Target, a DUF4304 domain-containing protein from Gimesia: MNQVLKELVIPKLRGIGFRGSMPHFRRLRDEQTDLLTFQFSTSGGKFVVEVAFASAGPFETSWGKIIERKKLTAHDLNNRLRLGPKVDGENDFWFIYEGANARPMHELAELLNTHIQTEAETYWNREN

Starting binder: QRLSEARTELLARRLDQYDNPGEPASILRMVREALEVYGLTREQVVEFFEEEFEFDEEAIRAALNQ

In silico complex, binder last:
């Protein structure tokens, strides 16, 4: 799955202005930092993608840590969106590429790219 | 001189293939490949990895000094 993401997803993320390296990517805008983080299951075979955003400048966590803009990750923020189809109000979608409920890896990459271009961009461009 | 957009995209795609890219050992190998295979200057290496991969300048320069 990592190879498919490196070929079909990461180049498109860079194409819309994201920088960084797996698993954490940042898009630095004048007044906002957009965040996207991959998280692979420790058991293997599946991953999630979470997005967030913060004001430009250093971020202070709820426990008082100061994180520089270019080191911030989606996991540092409590207010996050998990990408993927929503079922019965659940926000716990997994991209599964091995095991009983697995989908073809290229299909998962296309689904993820679609959600980045729609769900994630809507979330990053919300007014607050 | 800065790399062209096309060279930047090609190099970033190649270097995205590294596992654990933020670890010092990976940064060293990526920097060496950029210098030795792709012929970047030292300043091009610093600029490229800082802009595209957001590595710390100190880590990049440490790799360059090996």
């Amino acid at each position: 799955m990592n190879q498919v993401l490196k070929e079909l997803v990461i180049p498109k993320l860079r194409g819309i202005g994201f920088r960084g390296s797996m698993p954490h990517f940042r898009r630095l805008r004048d007044e906002q930092t957009d965040l996207l983080t991959f998280q692979f299951s420790t058991s293997g075979g599946k991953f999630v993608v979470e997005v967030a955003f913060a004001s430009a400048g250093p971020f202070e966590t709820s426990w008082g840590k100061i994180i520089e803009r270019k080191k911030l990750t989606a996991h540092d923020l409590n207010n996050r969106l998990r990408l993927g189809p929503k079922v019965d109000g659940e926000n716990d979608f997994w991209f599964i590429y091995e095991g009983a409920n697995a989908r073809p890896m290229h299909e998962l990459a296309e689904l993820l790219n679609t959600h980045i271009q729609t769900e994630a961009e809507t979330y990053w461009n919300r007014e607050n | 001189q800065r790399l062209s957009e096309a060279r930047t995209e090609l190099l970033a795609r190649r270097l995205d293939q590294y596992d654990n890219p933020g670890e010092p050992a990976s940064i060293l190998r990526m920097v060496r490949e950029a210098l030795e295979v792709y012929g970047l200057t030292r300043e091009q290496v610093v600029e490229f990895f800082e802009e595209e991969f957001e590595f710390d300048e100190e880590a990049i320069r440490a790799a360059l000094n090996q």

Every structure and binding outcome here was computed from a model of the interface, and none was measured.

## Candidate 1

Changing the binder's glutamate 50 to aspartate and phenylalanine 53 to leucine made predicted binding much weaker, with no reliable pose. Both third-helix residues had only grazed the target, Glu50 at Lys70 and Phe53 at Arg14, Gly20 and Ser21, so their contacts did not explain the loss. The starting binder remained the template, the best design so far.

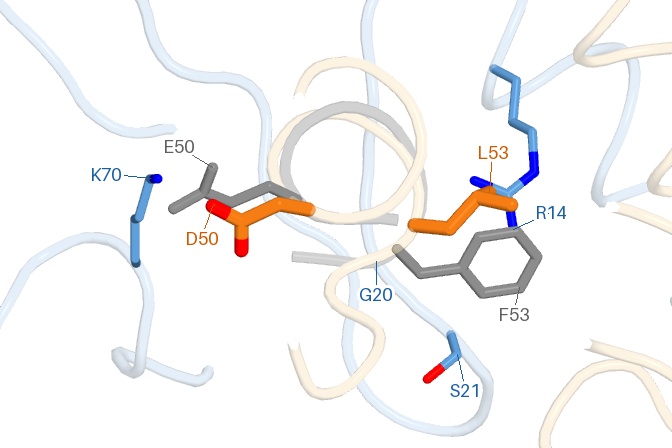
Phenylalanine 53 to leucine and glutamate 50 to aspartate near target Arg14, Gly20, Ser21 and Lys70, with old side chains gray, new ones orange and target residues blue. Dashes in these pictures mark polar contacts in a single prediction; a bond that most other predictions lack is treated as absent in the text.

## Candidate 2

With leucine 15 to phenylalanine and glutamate 52 to glutamine, predicted affinity increased greatly. Position 15, in the first helix, made no lasting target contact either way. Gln52 replaced packing and a salt bridge to target Arg19 with a hydrogen bond, keeping the backbone hydrogen bonds to Arg14 and Gly20. The binder's Phe53 now packed against Arg14. Neither substitution could be credited alone, and both entered the template.

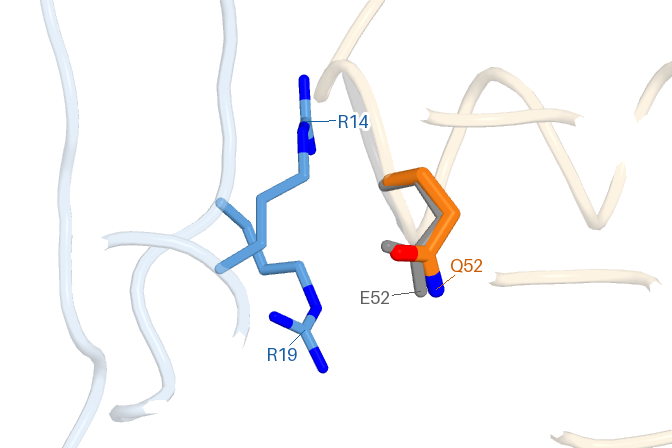
Glutamate 52 to glutamine beside target Arg14 and Arg19.

## Candidate 3

Proline 21 to alanine and aspartate 56 to valine, both in binder loops, decreased predicted affinity. Alanine scarcely reached target Ser21, where proline had packed, and uncharged valine gave up the salt bridge to target Lys71. Either loss may have outweighed new packing between the binder's Asp16 and target Arg14.

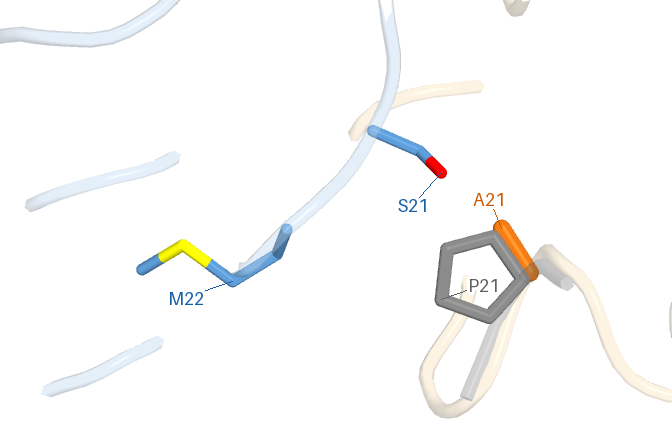
Proline 21 to alanine near target Ser21 and Met22.

## Candidate 4

After aspartate 19 to tryptophan and glutamine 52 to aspartate, predicted binding was far weaker. Trp19 gave up the salt bridge to target Lys6, hydrogen bonding to it through the backbone and lying against Ser21 and Met22, while the binder's Pro21 lost its packing on Ser21. Asp52 formed a salt bridge with target Arg19. Despite other new contacts, the bulky ring may have been a poor exchange for a charge pair.

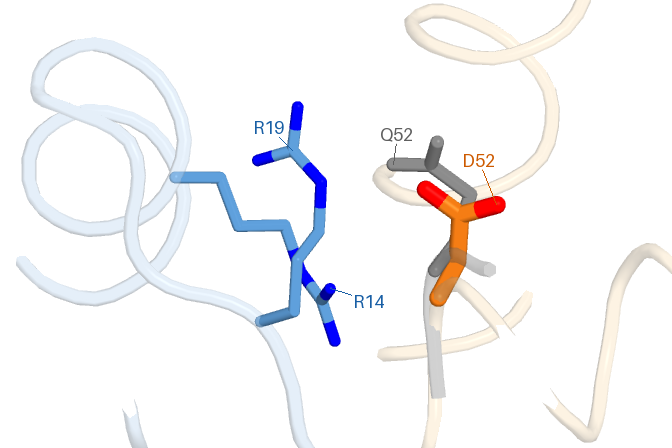
Glutamine 52 to aspartate beside target Arg14 and Arg19.

## Candidate 5

Substituting glutamate 54 to serine and phenylalanine 55 to lysine, in the loop after the third helix, weakened predicted binding. Glu54 had packed against target Arg19 and Gly20 and formed a salt bridge with Arg26, whereas the short serine only hydrogen bonded to Arg26. Lys55 gained a hydrogen bond to target Ser21, but the binder's Arg13 left target Pro11. Reduced coverage at position 54 plausibly contributed.

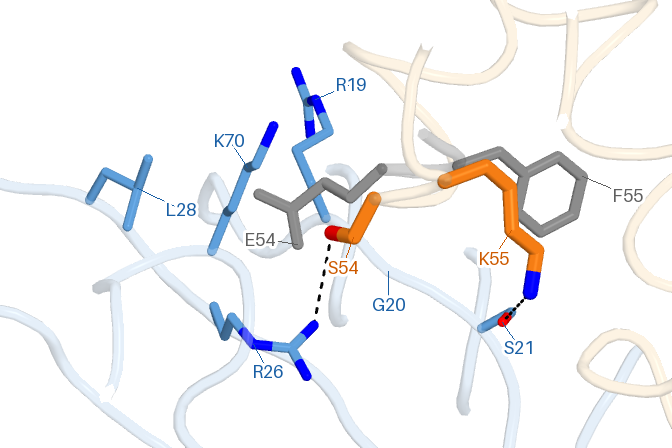
Glutamate 54 to serine and phenylalanine 55 to lysine near target Arg19, Gly20, Ser21 and Arg26.

## Candidate 6

Glutamine 52 to glycine with phenylalanine 53 to leucine sharply decreased predicted affinity and left the pose uncertain. Glycine removed the side chain that bonded to target Arg19 and may have loosened the helix. Leucine lacked the flat ring that had rested against target Arg14 and Ser21.

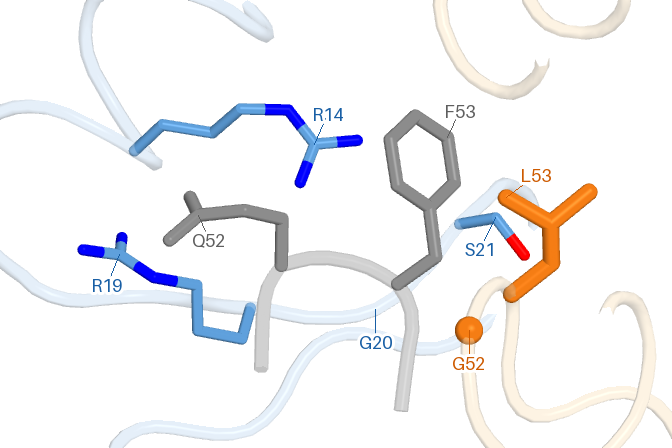
Phenylalanine 53 to leucine and glutamine 52 to glycine near target Arg14, Arg19, Gly20 and Ser21.

## Candidate 7

For phenylalanine 53 to tyrosine and glutamate 54 to glycine, predicted binding was much weaker, and no dependable complex emerged. Tyrosine preserved the ring that had met target Arg14 and Ser21, but glycine had no side chain to cover Arg19 and Gly20 or pair with Arg26. That removal seemed the likelier cause.

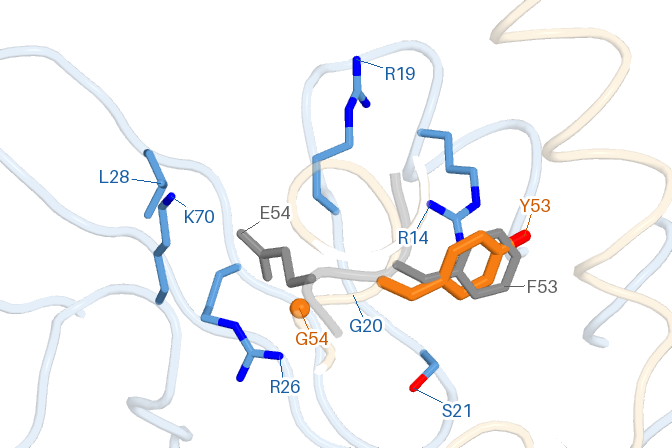
Phenylalanine 53 to tyrosine and glutamate 54 to glycine near target Arg14, Arg19, Gly20, Ser21 and Arg26.

## Candidate 8

The pairing of glutamine 17 to glutamate and phenylalanine 53 to aspartate greatly reduced predicted affinity, with no trustworthy placement. Gln17 had linked the first helix to target Gln3 and Lys6, and glutamate lacked its side-chain hydrogen bond donor. Aspartate replaced a broad packing surface with a small charged group. Either could have unsettled the interface.

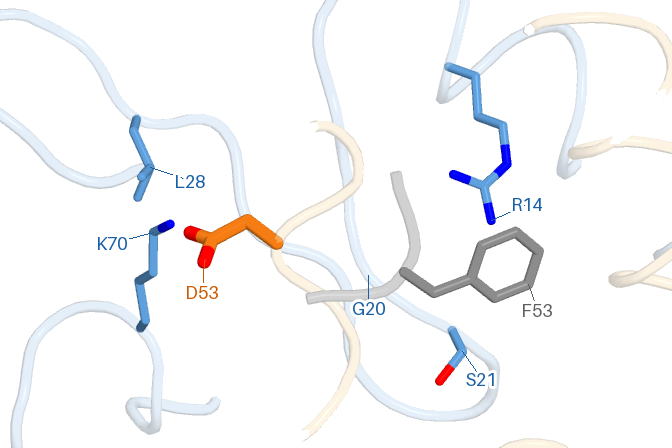
Phenylalanine 53 to aspartate, overlaid on the template's pose, near target Arg14, Gly20 and Ser21.

## Candidate 9

Changing alanine 12 to serine and glutamate 54 to phenylalanine made predicted binding much stronger. Ser12 packed against target Arg14, which alanine had only brushed. Phe54 surrendered the salt bridge but covered target Arg19, Gly20, Arg26, Leu28 and Lys70, adding a backbone hydrogen bond to Lys71. Arginine and lysine have long nonpolar stems, which together with leucine probably made a good seat for a ring. Both substitutions joined the template, their separate effects unresolved.

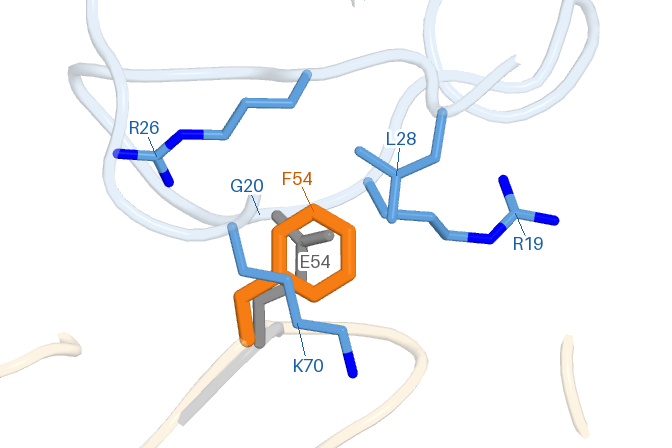
Glutamate 54 to phenylalanine among target Arg19, Gly20, Arg26, Leu28 and Lys70.

## Candidate 10

With glutamate 50 to tyrosine and phenylalanine 54 to glutamine, predicted affinity fell steeply. Tyr50 gained packing against target Lys70. Gln54 stayed on Arg19 and Gly20 and hydrogen bonded to Arg26, but lost Leu28, Lys70 and Lys71, suggesting that a polar bond could not replace the ring. The binder's Ser12 and Asp16 also lost packing.

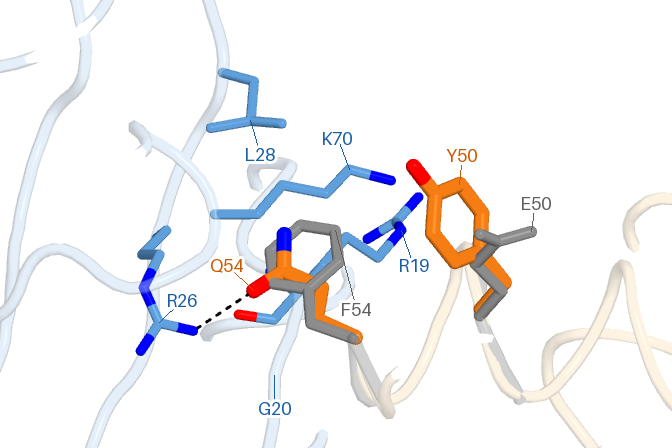
Phenylalanine 54 to glutamine and glutamate 50 to tyrosine near target Arg19, Arg26, Leu28 and Lys70.

## Candidate 11

Glutamine 52 to glutamate and phenylalanine 54 to threonine left predicted binding far weaker. Glu52 restored the salt bridge to target Arg19 and kept its backbone bonds. Thr54, like glutamine, reached only Arg19, Gly20 and Arg26, again pointing to the uncovered Leu28 and Lys70 as a likely cost.

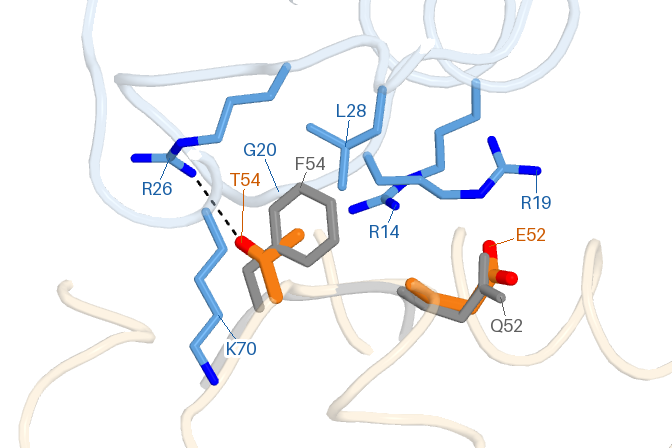
Phenylalanine 54 to threonine and glutamine 52 to glutamate near target Arg14, Arg19, Arg26 and Leu28.

## Candidate 12

When tyrosine 18 to lysine was combined with aspartate 56 to leucine, predicted affinity decreased greatly and the binder could not be placed reliably. Loop residue Tyr18 had made only marginal contact with target Lys6, though a positive charge there may have been repelled. Leucine removed the acid that had paired with target Lys71.

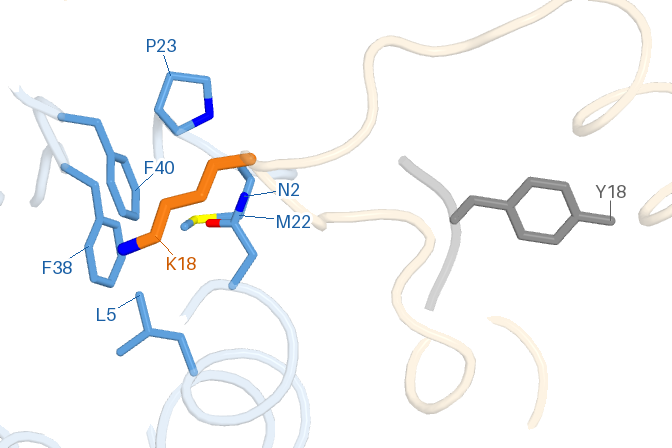
Tyrosine 18 to lysine, overlaid on the template's pose, near target Leu5, Met22, Pro23, Phe38 and Phe40.

## Candidate 13

Aspartate 16 to asparagine and phenylalanine 54 to leucine markedly weakened predicted binding. Neutral Asn16 lost the salt bridge to target Arg14 and the packing against Ile10. Leu54 held Arg19, Gly20 and Arg26 but missed Leu28, Lys70 and Lys71. The binder's Ser12 and Phe53 also stopped packing on Arg14, and new polar contacts from Glu50 and Gln52 apparently did not compensate.

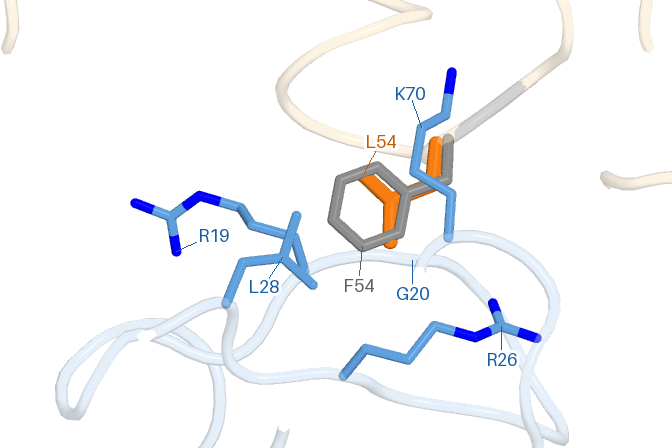
Phenylalanine 54 to leucine near target Arg19, Gly20, Arg26, Leu28 and Lys70.

## Candidate 14

After glutamate 51 to aspartate and glutamine 52 to glutamate, predicted affinity was essentially unchanged. Position 51 stayed at the fringe of target Arg19, while Glu52 exchanged a hydrogen bond to it for packing and a salt bridge. Glutamine therefore seemed dispensable, which cast doubt on its role in the second candidate's gain. Neither substitution was kept.

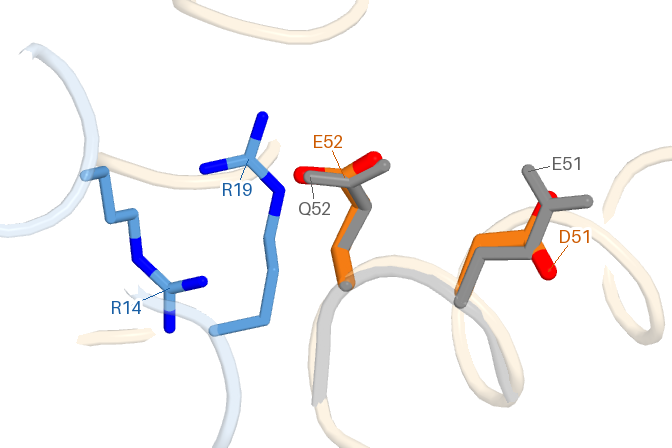
Glutamine 52 to glutamate and glutamate 51 to aspartate near target Arg14 and Arg19.

## Candidate 15

Serine 12 to tryptophan with phenylalanine 53 to tyrosine left predicted binding about the same. Trp12 extended from target Arg14 to Arg19, while Tyr53 held Arg14 but lost Ser21. The binder's Glu50 gained a salt bridge to target Lys70, and its Asp16 left target Ile10. These exchanges may have balanced out, and the template stayed as it was.

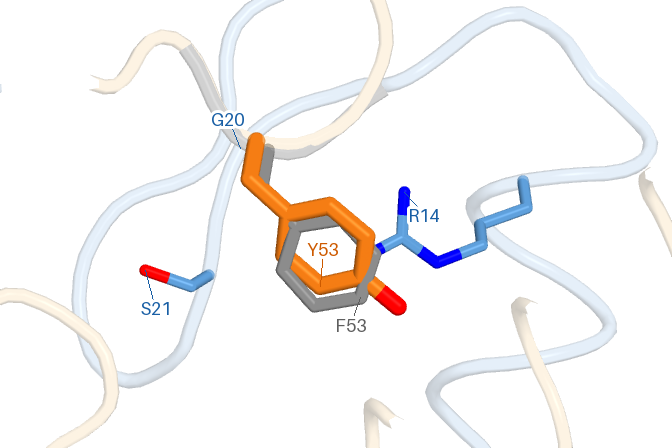
Phenylalanine 53 to tyrosine near target Arg14, Gly20 and Ser21.

## Candidate 16

Substituting aspartate 19 to asparagine and phenylalanine 53 to asparagine produced a large decrease in predicted affinity. Asn19 kept only a hydrogen bond to target Lys6 in place of the salt bridge. Asn53 moved from Arg14 and Ser21 to Arg19, Gly20 and the backbone of Lys70, while the binder's Phe54 left Arg19 and Gly20 for Arg14. The shift suggested that a ring at position 53 helped position its neighbor.

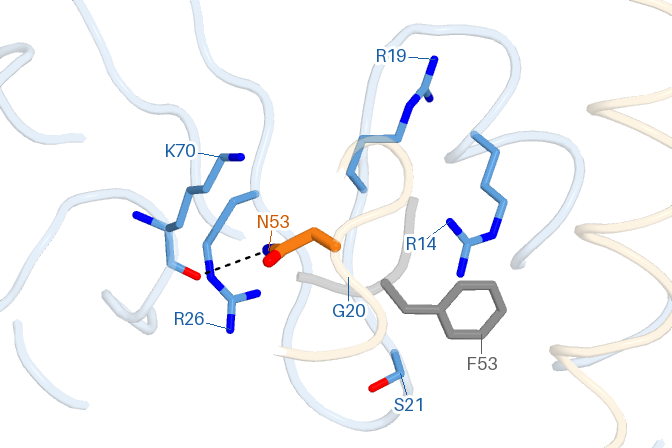
Phenylalanine 53 to asparagine near target Arg14, Arg19, Gly20, Ser21 and Lys70.

## Candidate 17

With glutamate 50 to arginine and phenylalanine 54 to methionine, predicted binding was weaker. Arg50 remained peripheral, though it brought a like charge near target Lys70. Met54 matched the ring's packing partners, including Leu28 and Lys70, but lacked the backbone hydrogen bond to Lys71. That reach may explain why the loss was milder than with glutamine, threonine or leucine.

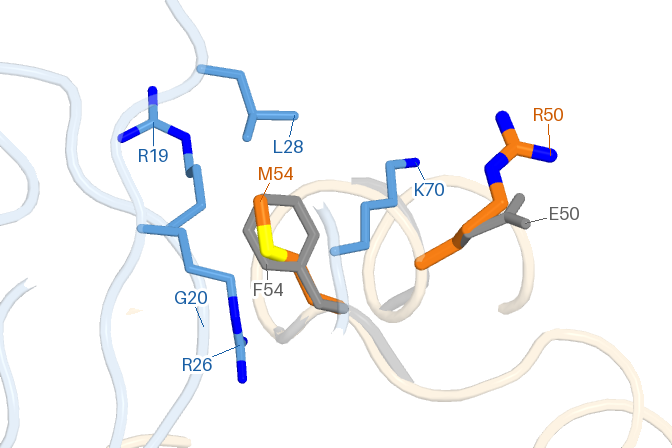
Phenylalanine 54 to methionine and glutamate 50 to arginine near target Arg19, Arg26, Leu28 and Lys70.

## The resulting design

The ninth candidate was the best overall, carrying Ser12, Phe15, Gln52 and Phe54. Its interface was modelled with confidence, and its predicted binding was much stronger than the starting binder's.

Final binder: QRLSEARTELLSRRFDQYDNPGEPASILRMVREALEVYGLTREQVVEFFEEQFFFDEEAIRAALNQ

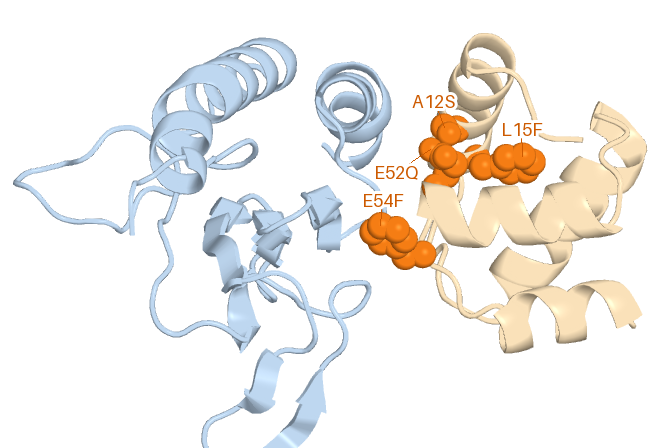
The final complex, with the target pale blue, the binder pale orange and the side chains that differ from the start as orange spheres.

Because substitutions came in pairs, preferences at single positions remained inferences. The predictions most clearly favored phenylalanine at binder position 54, spanning target Arg19, Gly20, Arg26, Leu28 and Lys70. They also favored an aromatic ring at 53 against Arg14, with phenylalanine retained and tyrosine tolerated alongside Trp12. Position 52 suited glutamine or glutamate, with the side chain meeting target Arg19 and backbone hydrogen bonds to Arg14 and Gly20.

Around these, the predictions favored aspartates at binder positions 16, 19 and 56, paired with target Arg14, Lys6 and Lys71 respectively. The binder's Gln17, bonded to target Gln3 and Lys6, and its Pro21, against target Ser21, were also worth preserving, while position 12 accepted a small or a large side chain. The changes to avoid were those that accompanied weaker predicted binding: removing those aspartates, placing glycine at 52, losing the ring at 53, or putting a small, polar or aliphatic side chain at 54.